Interviewer: What is the target?

Designer: A bacterial protein annotated as a ferredoxin, or possibly one domain of it.

Interviewer: The target sequence is: MSDHNMNECIDNCIKCAVVCVETVKHCLTKGGQHASPEHIGLLQTCADICTVSANAMLRGIEGHKVTCGACAEICRQCAEACERMGDDEAMRRCAEACRRCAESCAQMASM

The starting antibody Fv is: VH: QVQLVQSGPEVKKPGTSMKISCKASGFIFTKYVMQWVRQARGQRLEWIGWINAGSGETNYAQKFQERVTITRDMSTSTAYMELSSLRSEDTAVYYCAARRVFRRYFEYWGQGTLVTVSS VL: DIQMTQSPSSLSASVGDRVTITCRASQSIEYAVNWYQQKPGRAPKLLIYAADFLQSGVPSRFSGSGSGTDFTLTISSLQPEDFATYYCQQYISIPWTFGQGTKLEIK

Predicted structure:
Amino acid sequence: MSDHNMNECIDNCIKCAVVCVETVKHCLTKGGQHASPEHIGLLQTCADICTVSANAMLRGIEGHKVTCGACAEICRQCAEACERMGDDEAMRRCAEACRRCAESCAQMASM
Amino acid sequence: QVQLVQSGPEVKKPGTSMKISCKASGFIFTKYVMQWVRQARGQRLEWIGWINAGSGETNYAQKFQERVTITRDMSTSTAYMELSSLRSEDTAVYYCAARRVFRRYFEYWGQGTLVTVSS
Amino acid sequence: DIQMTQSPSSLSASVGDRVTITCRASQSIEYAVNWYQQKPGRAPKLLIYAADFLQSGVPSRFSGSGSGTDFTLTISSLQPEDFATYYCQQYISIPWTFGQGTKLEIK
């Protein structure tokens, strides 16, 4: 249970970090509400916490529950922000990566 | 467990209509979009349309727009697809599928319903 | 309508082989492609969504890549249960369209 679920969570975090970085580029190119300091900052923070969470799990430290908890919450907020941006495929893709990561990180944090 | 259970196979004459049901269980029906796809023997899958089970909003492929009606019954968690003015080329297996509103992939699939249109 | 063209239409492979299937869209669809596996008499099963997201419960030997117009499904080490027909499907615009399929057969 934990090895398979943890490996899936690690993969989700790595994927989410990559997608968030790609999404910053998209949003800065699109401008307007997409490029607001709040939205860009949230995307960047999400990428950072996902990377930290993945690394903590890979290192095998017990502290990963703390970082997974933070990752789950930040990813949830990031997903909600992306969903508010309307019918934009890059936003939908980012929200999906963030929600998938948030769900698996929440499971890891509660273990 | 999530299940999409479709009505049984049908044999129809050209010019008539058919209506397939798809009963959903194991998820909150009104949070899902119910989709319809068909596949003739040896052919690619072909998207027909969808209905948002909560709002009732529909969208149809233009090819089917004048012949298809997709509906749902929230009290029985059932989606329906009716295709009128049947032709022999409508012979296919018809699938229902379900997805969350924000997702753009067919997460759950029904078992398929064979509809044969022959004179 | 956006046309999805798969290559090859069929291929034969042995258990353990690395298999690559490609899909080309007639115009840019960004990342808006899904991959499905279908066995005879069965409904399709989702493998990959949004170009390279692995669906939960799908073995990690499956992967997707690409963006824009060119997309790839890869099976890193073919297993007996992987002999099936594979379809790509775009969802950037209505009507959502599928590729013609790639039939993967045992050699």

Where does it sit?

Designer: On a charged helical surface that includes K15, E89, R92, R93, E96 and R100. Its heavy-chain CDR-H3 and all three light-chain CDRs reach this site. H: and L: mark the antibody chains, each numbered sequentially, and target residues have no prefix. Every structure and effect here is a computer prediction, with no binding measurements behind it.

Interviewer: What happens with H:I28T, H:R104Y and L:I94T?

Designer: That variant ranks worse. H:R104 in CDR-H3 lies against the like-charged R92, while the other two positions have no lasting contact. Removing that repulsion looks sensible, but the variant cannot be placed reliably, so contacts offer no explanation.

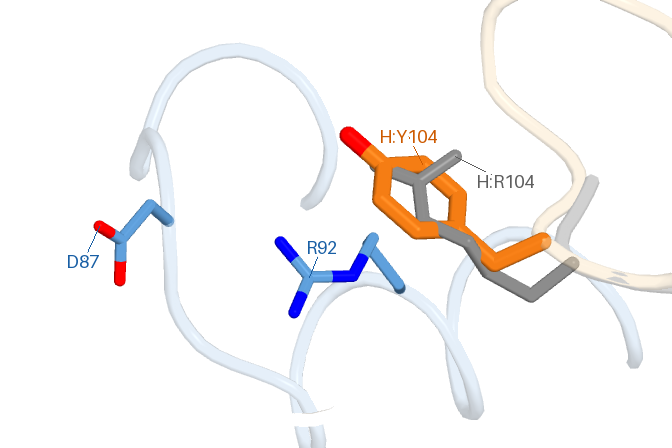
H:R104Y near D87 and R92, with the old side chain gray, the new one orange and target residues blue. Each close-up shows one of several predicted models, with close polar atoms joined by dashes; the text counts only contacts that most of the models share.

Interviewer: And H:Y105H, L:Y49V and L:F53V?

Designer: They are predicted to be very damaging. H:Y105 only grazes E96, but framework residue L:Y49 hydrogen-bonds to E96 and R100, and L:F53 in CDR-L2 rests against K15, R93, E96, A97 and R100. Valines probably cannot fill that space, though the variant's position is uncertain.

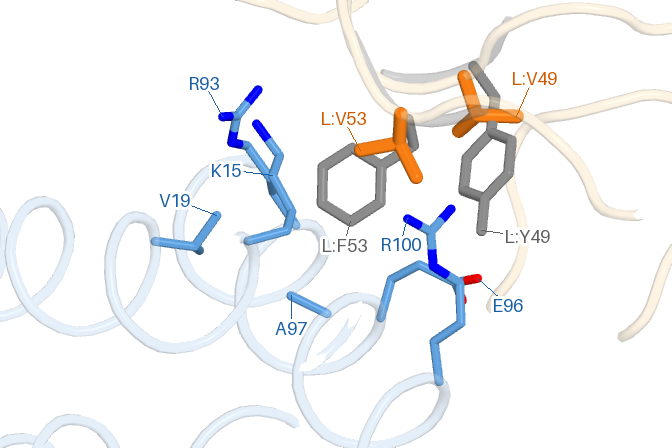
L:F53V and L:Y49V overlaid on the earlier pose, near K15, R93, E96 and R100.

Interviewer: How about H:F102Y, H:R104P and L:Y31W?

Designer: The variant ranks far worse, with no dependable placement. In the parent sequence, meaning the best so far, both heavy-chain residues lie by R92, and L:Y31 in CDR-L1 leans on R93. Proline may distort CDR-H3, or tryptophan may crowd R93.

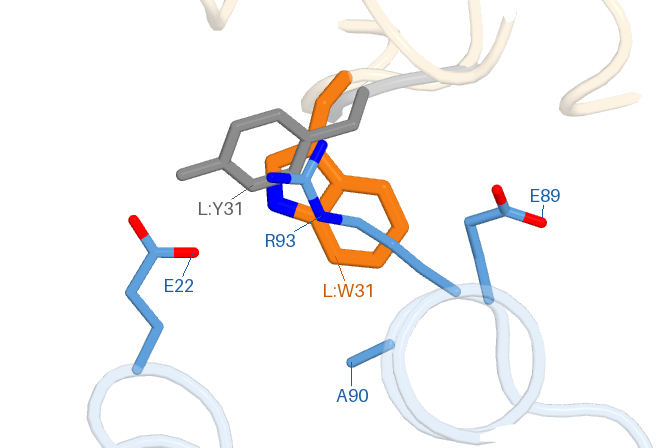
L:Y31W overlaid on the earlier pose, near E22, E89, A90 and R93.

Interviewer: What do H:I28T, H:Y105K and L:Y31H do?

Designer: They are predicted to improve binding, and this becomes the parent sequence. H:T28 in CDR-H1 stays off the target, H:K105 brushes E96 as tyrosine did, and L:H31 keeps the contact with R93. A positive charge near E96 may help, but the contacts change too little to say.

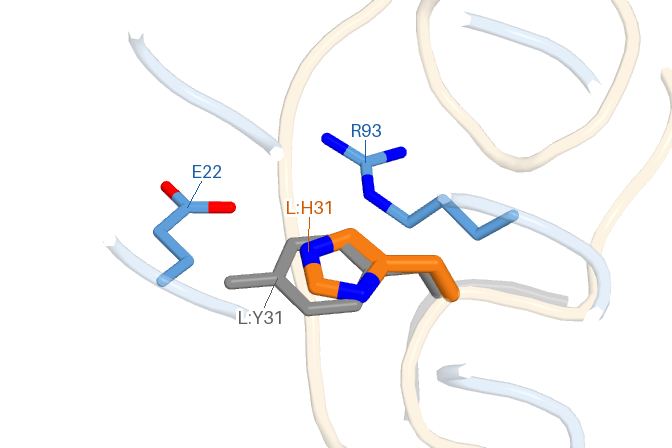
L:Y31H beside E22 and R93.

Interviewer: What about H:R104Q, L:A50D and L:D52W?

Designer: These are expected to hurt badly. In CDR-L2, L:A50 makes a backbone hydrogen bond to R93, and L:D52 forms salt bridges with K15 and R93. No clear pose emerges, but tryptophan cannot make those bridges, which may outweigh removing the H:R104 charge near R92.

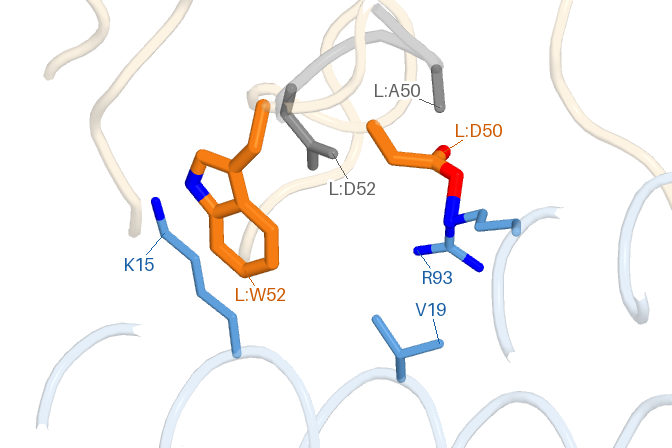
L:D52W and L:A50D near K15, V19 and R93.

Interviewer: Suppose the swaps are H:T30S, H:R100Q and H:F102K?

Designer: That variant ranks better, and all three carry forward. None of the new residues holds a steady contact, and the old H:F102 only skimmed E83 and R92. However, H:R103 now lies against R99 and H:R104 leaves R92, while L:E30 loses touch with E89. The gain may come indirectly, from CDR-H3 settling with less repulsion.

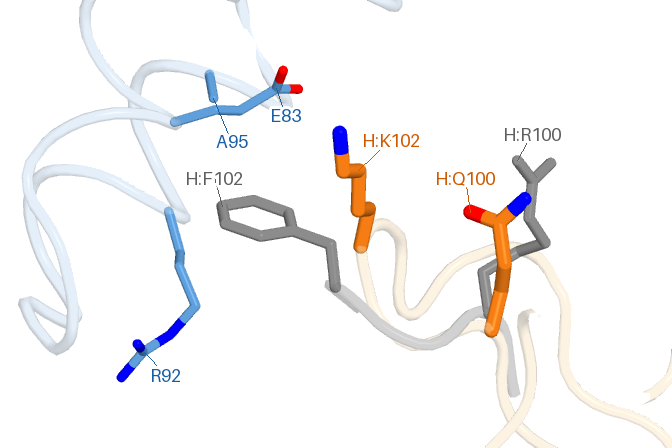
H:F102K and H:R100Q near E83, R92 and A95.

Interviewer: How do H:K105F, L:D52G and L:L54V fare?

Designer: The variant is predicted to bind much more weakly. H:K105 loses the salt bridge it makes with E103 in the parent sequence, and glycine gives up the L:D52 bridges to K15 and R93. In CDR-L2, L:V54 keeps leucine's backbone hydrogen bond to R100, so the lost charge pairs are the likelier cause.

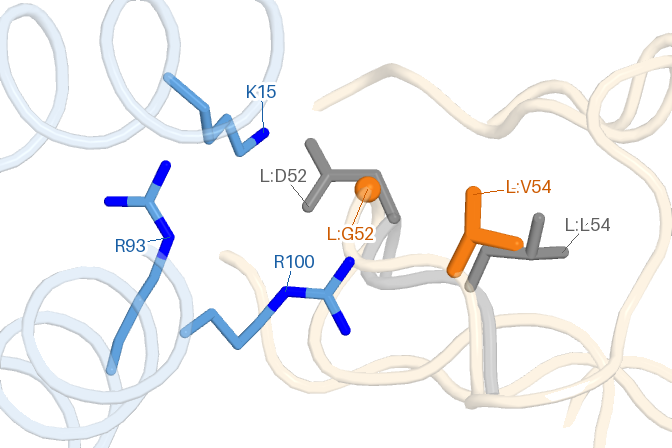
L:D52G and L:L54V near K15, R93 and R100.

Interviewer: And H:R103P with L:F53Y and L:L54F?

Designer: It ranks far worse and cannot be positioned with confidence. Proline removes the H:R103 salt bridges to E96 and E103. The added bulk in CDR-L2 may also fit poorly near R100, but even the modest tyrosine swap cannot be judged separately.

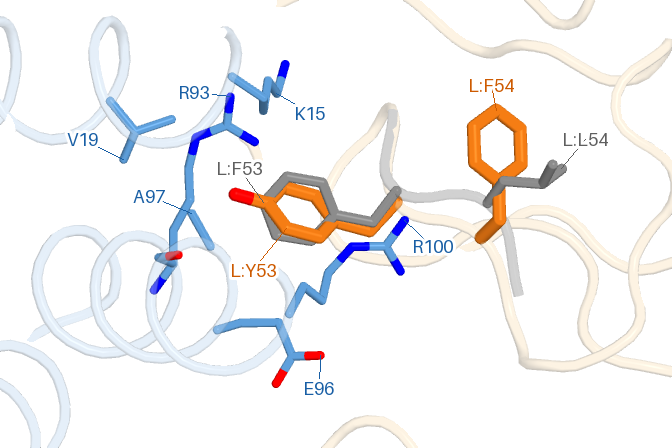
L:F53Y and L:L54F overlaid on the earlier pose, near K15, R93, E96 and R100.

Interviewer: What comes of L:H31V, L:F53D and L:I92R?

Designer: They are predicted to impair binding severely, and the pose is unresolved. L:H31 rests on R93, and L:I92 in CDR-L3 on E89. Aspartate at L:53 would replace a broad ring with a small negative group near E96, a plausible liability despite the basic residues nearby.

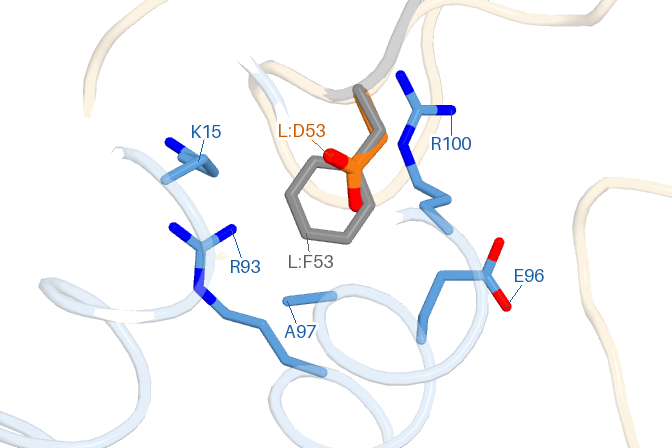
L:F53D overlaid on the earlier pose, near K15, R93, E96, A97 and R100.

Interviewer: What about L:F53L, L:L54S and L:Y91Q?

Designer: This ranks far worse, without a trustworthy pose. L:Y91 in CDR-L3 only brushes E89 in this parent sequence, and L:L54 bonds to R100 through its backbone. That points toward L:F53, whose flat face leucine may fail to replace despite being hydrophobic.

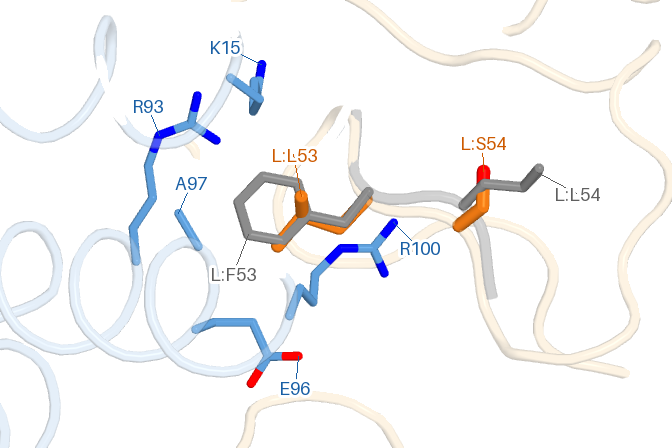
L:F53L and L:L54S overlaid on the earlier pose, near K15, R93, E96 and R100.

Interviewer: How does the variant with H:K105Y, L:H31K and L:I94V come out?

Designer: It is predicted to bind more weakly. H:Y105 merely grazes E96, and both it and H:103 lack the earlier bridges to E103. L:K31 still touches R93 but brings a like charge, while L:V94 stays clear of the target. Poorer charge matching seems the best explanation.

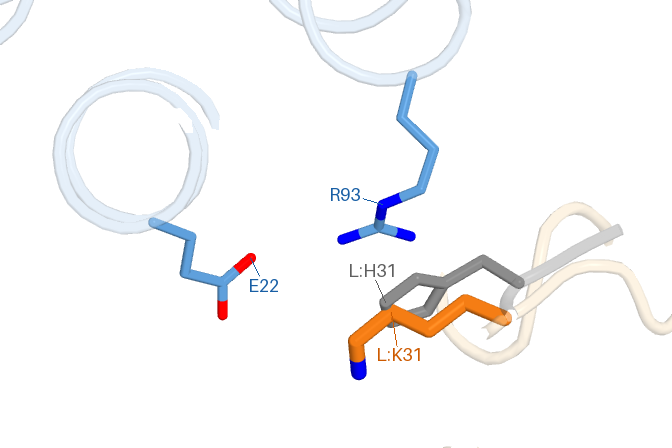
L:H31K beside E22 and R93.

Interviewer: And H:R104Y, H:F106L and L:Y49S?

Designer: The combination is predicted to be advantageous and becomes the parent sequence. H:Y104 settles against R92, where arginine had lost contact, and H:L106 stays off the target. L:S49 gives up hydrogen bonds to E96 and R100, but H:K105 now forms a salt bridge with E96, perhaps using the freed space, and H:K102 reaches E83. H:R104Y also appeared in a variant that ranked worse, so context seems to matter.

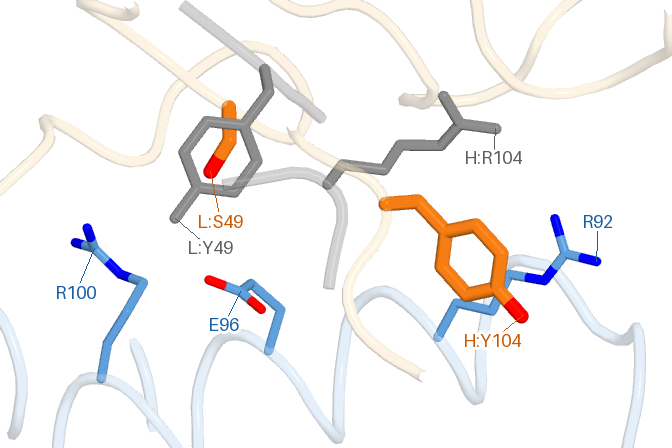
L:Y49S and H:R104Y near R92, E96 and R100.

Interviewer: What happens with H:K105Y, L:H31Y and L:A32G?

Designer: They are expected to hurt considerably. H:Y105 trades the E96 salt bridge for a hydrogen bond, L:Y31 still meets R93, and glycine loosens the CDR-L1 contact of L:A32 with E89. New hydrogen bonds from L:S49 and L:Q55 to R100 apparently do not compensate.

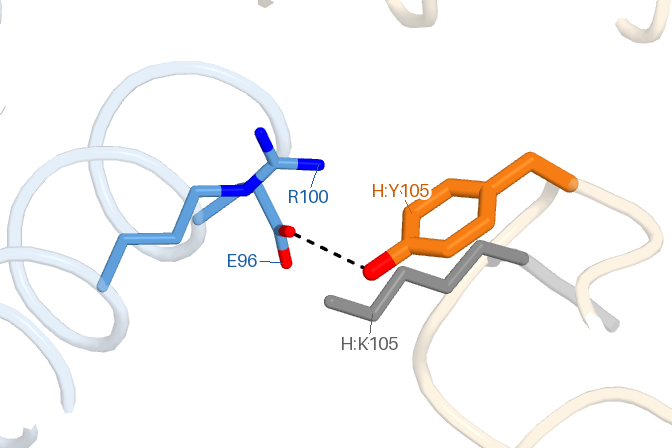
H:K105Y near E96 and R100.

Interviewer: How about L:S49R, L:A50L and L:Y91R?

Designer: The variant ranks far worse, and its placement is unclear. Large side chains replace small ones beside E96 and R93, which may cause crowding. Arginine also replaces L:Y91, which now lies against E89 and hydrogen-bonds to it, so offering an opposite charge there is no guarantee.

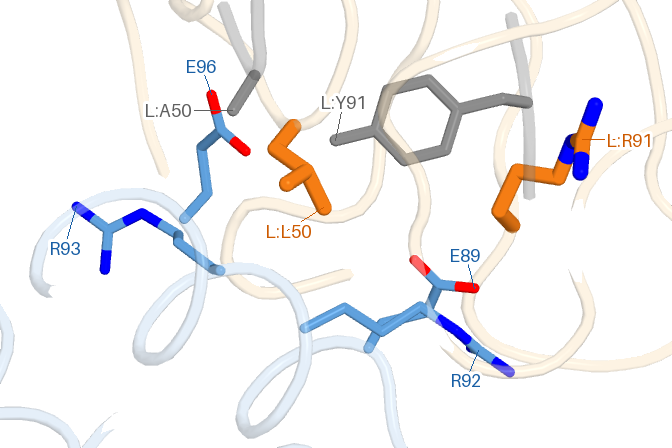
L:A50L and L:Y91R near E89, R92, R93 and E96.

Interviewer: What do H:Y104S, L:F53G and L:I92M do?

Designer: They are predicted to be highly damaging. The antibody adopts a different pose, with H:S104 hydrogen-bonding to R92 and L:M92 moving from the edge of R92 onto R93. L:G53 keeps none of the ring's contacts, which in the parent sequence extend to V19. That suggests the ring anchors the pose.

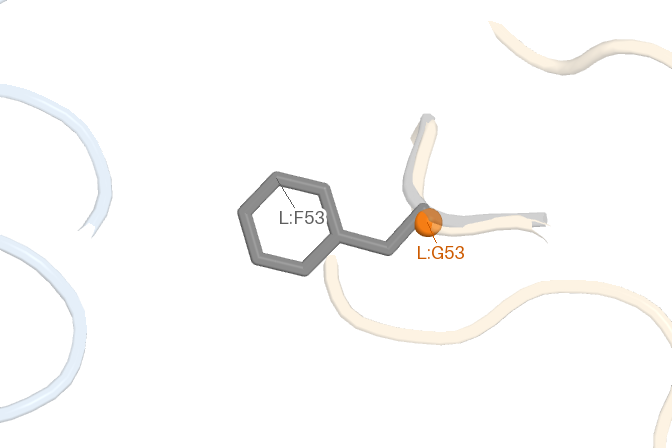
L:F53G, with the earlier binder overlaid on the new pose and no target residue close enough to draw.

Interviewer: And H:Y104F, L:L54I and L:Y91E?

Designer: Much weaker binding is predicted. H:F104 extends its contact from R92 to R93 and E96, and L:I54 keeps the backbone bond to R100. But L:E91 loses E89, plausibly through repulsion, and the H:K105 bridge to E96 disappears. Those losses seem to outweigh the extra contact.

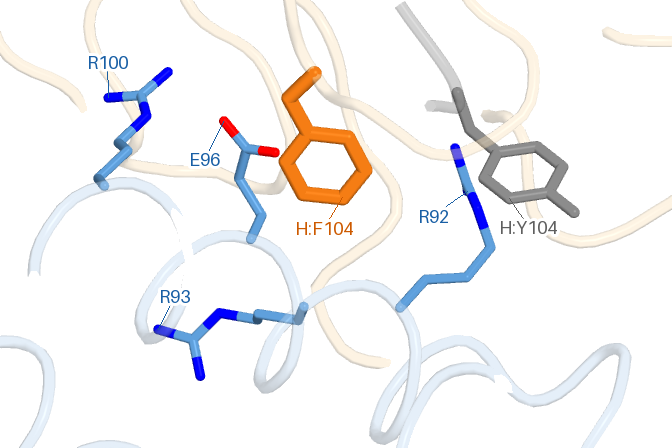
H:Y104F near R92, R93, E96 and R100, with the earlier binder overlaid on the new pose.

Interviewer: What about H:K105H, L:H31Y and L:I92E?

Designer: That ranks far worse. The shorter, mostly neutral histidine loses the salt bridge to E96, and L:E92 sits by the acidic E89, where isoleucine skimmed R92. L:Y31 maintains the R93 contact, but the L:A50 backbone bond to R93 is gone. Charge matching may again be the problem.

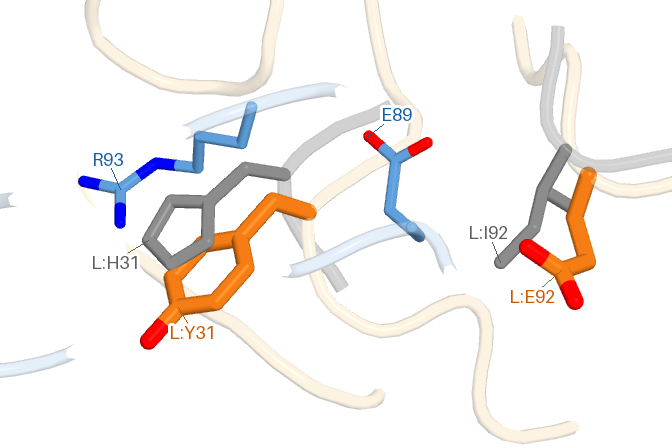
L:H31Y and L:I92E near E89 and R93.

Interviewer: How do L:A50P, L:D52N and L:F53I fare?

Designer: They are predicted to impair binding sharply, leaving no reliable pose. All three alter the CDR-L2 grip on R93. Proline could disturb the backbone bond, asparagine lacks the charge for salt bridges, and isoleucine lacks the ring.

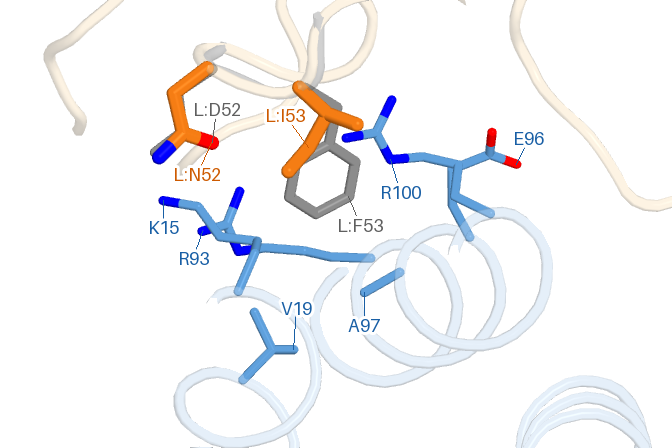
L:F53I and L:D52N overlaid on the earlier pose, near K15, V19, R93, E96 and R100.

Interviewer: Which design comes out best overall?

Designer: The one carrying H:I28T, H:T30S, H:R100Q, H:F102K, H:R104Y, H:Y105K, H:F106L, L:Y31H and L:Y49S. It ranks far better than the start, and its interface is predicted with confidence.

Its sequence is: VH: QVQLVQSGPEVKKPGTSMKISCKASGFTFSKYVMQWVRQARGQRLEWIGWINAGSGETNYAQKFQERVTITRDMSTSTAYMELSSLRSEDTAVYYCAARQVKRYKLEYWGQGTLVTVSS VL: DIQMTQSPSSLSASVGDRVTITCRASQSIEHAVNWYQQKPGRAPKLLISAADFLQSGVPSRFSGSGSGTDFTLTISSLQPEDFATYYCQQYISIPWTFGQGTKLEIK

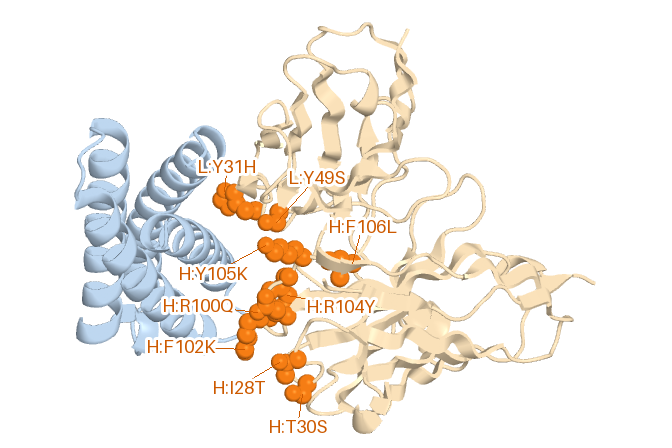
The final complex, with the target pale blue, the binder pale orange and side chains that differ from the start as orange spheres.

Interviewer: So what does this target want from a binder?

Designer: The predictions favor a CDR-L2 with phenylalanine at L:53, spread across K15, V19, R93, E96, A97 and R100, and aspartate at L:52, pairing with K15 and R93. Beside them, a small L:A50 and L:L54 provide backbone bonds to R93 and R100, and L:S56 hydrogen-bonds to E8.

In CDR-H3, they favor positive side chains facing the glutamates, with H:R103 reaching E96 and E103, H:K105 at E96 and H:K102 by E83. Uncharged rings appear to suit the arginines, with H:Y104 on R92 and L:H31 on R93, while L:Y91 and L:A32 cover E89.

They disfavor replacing L:F53, removing the charge from L:D52 or H:K105, putting proline in the contact loops, and placing like charges by R93 or E89. Since the swaps all come in groups, each of these preferences is an inference.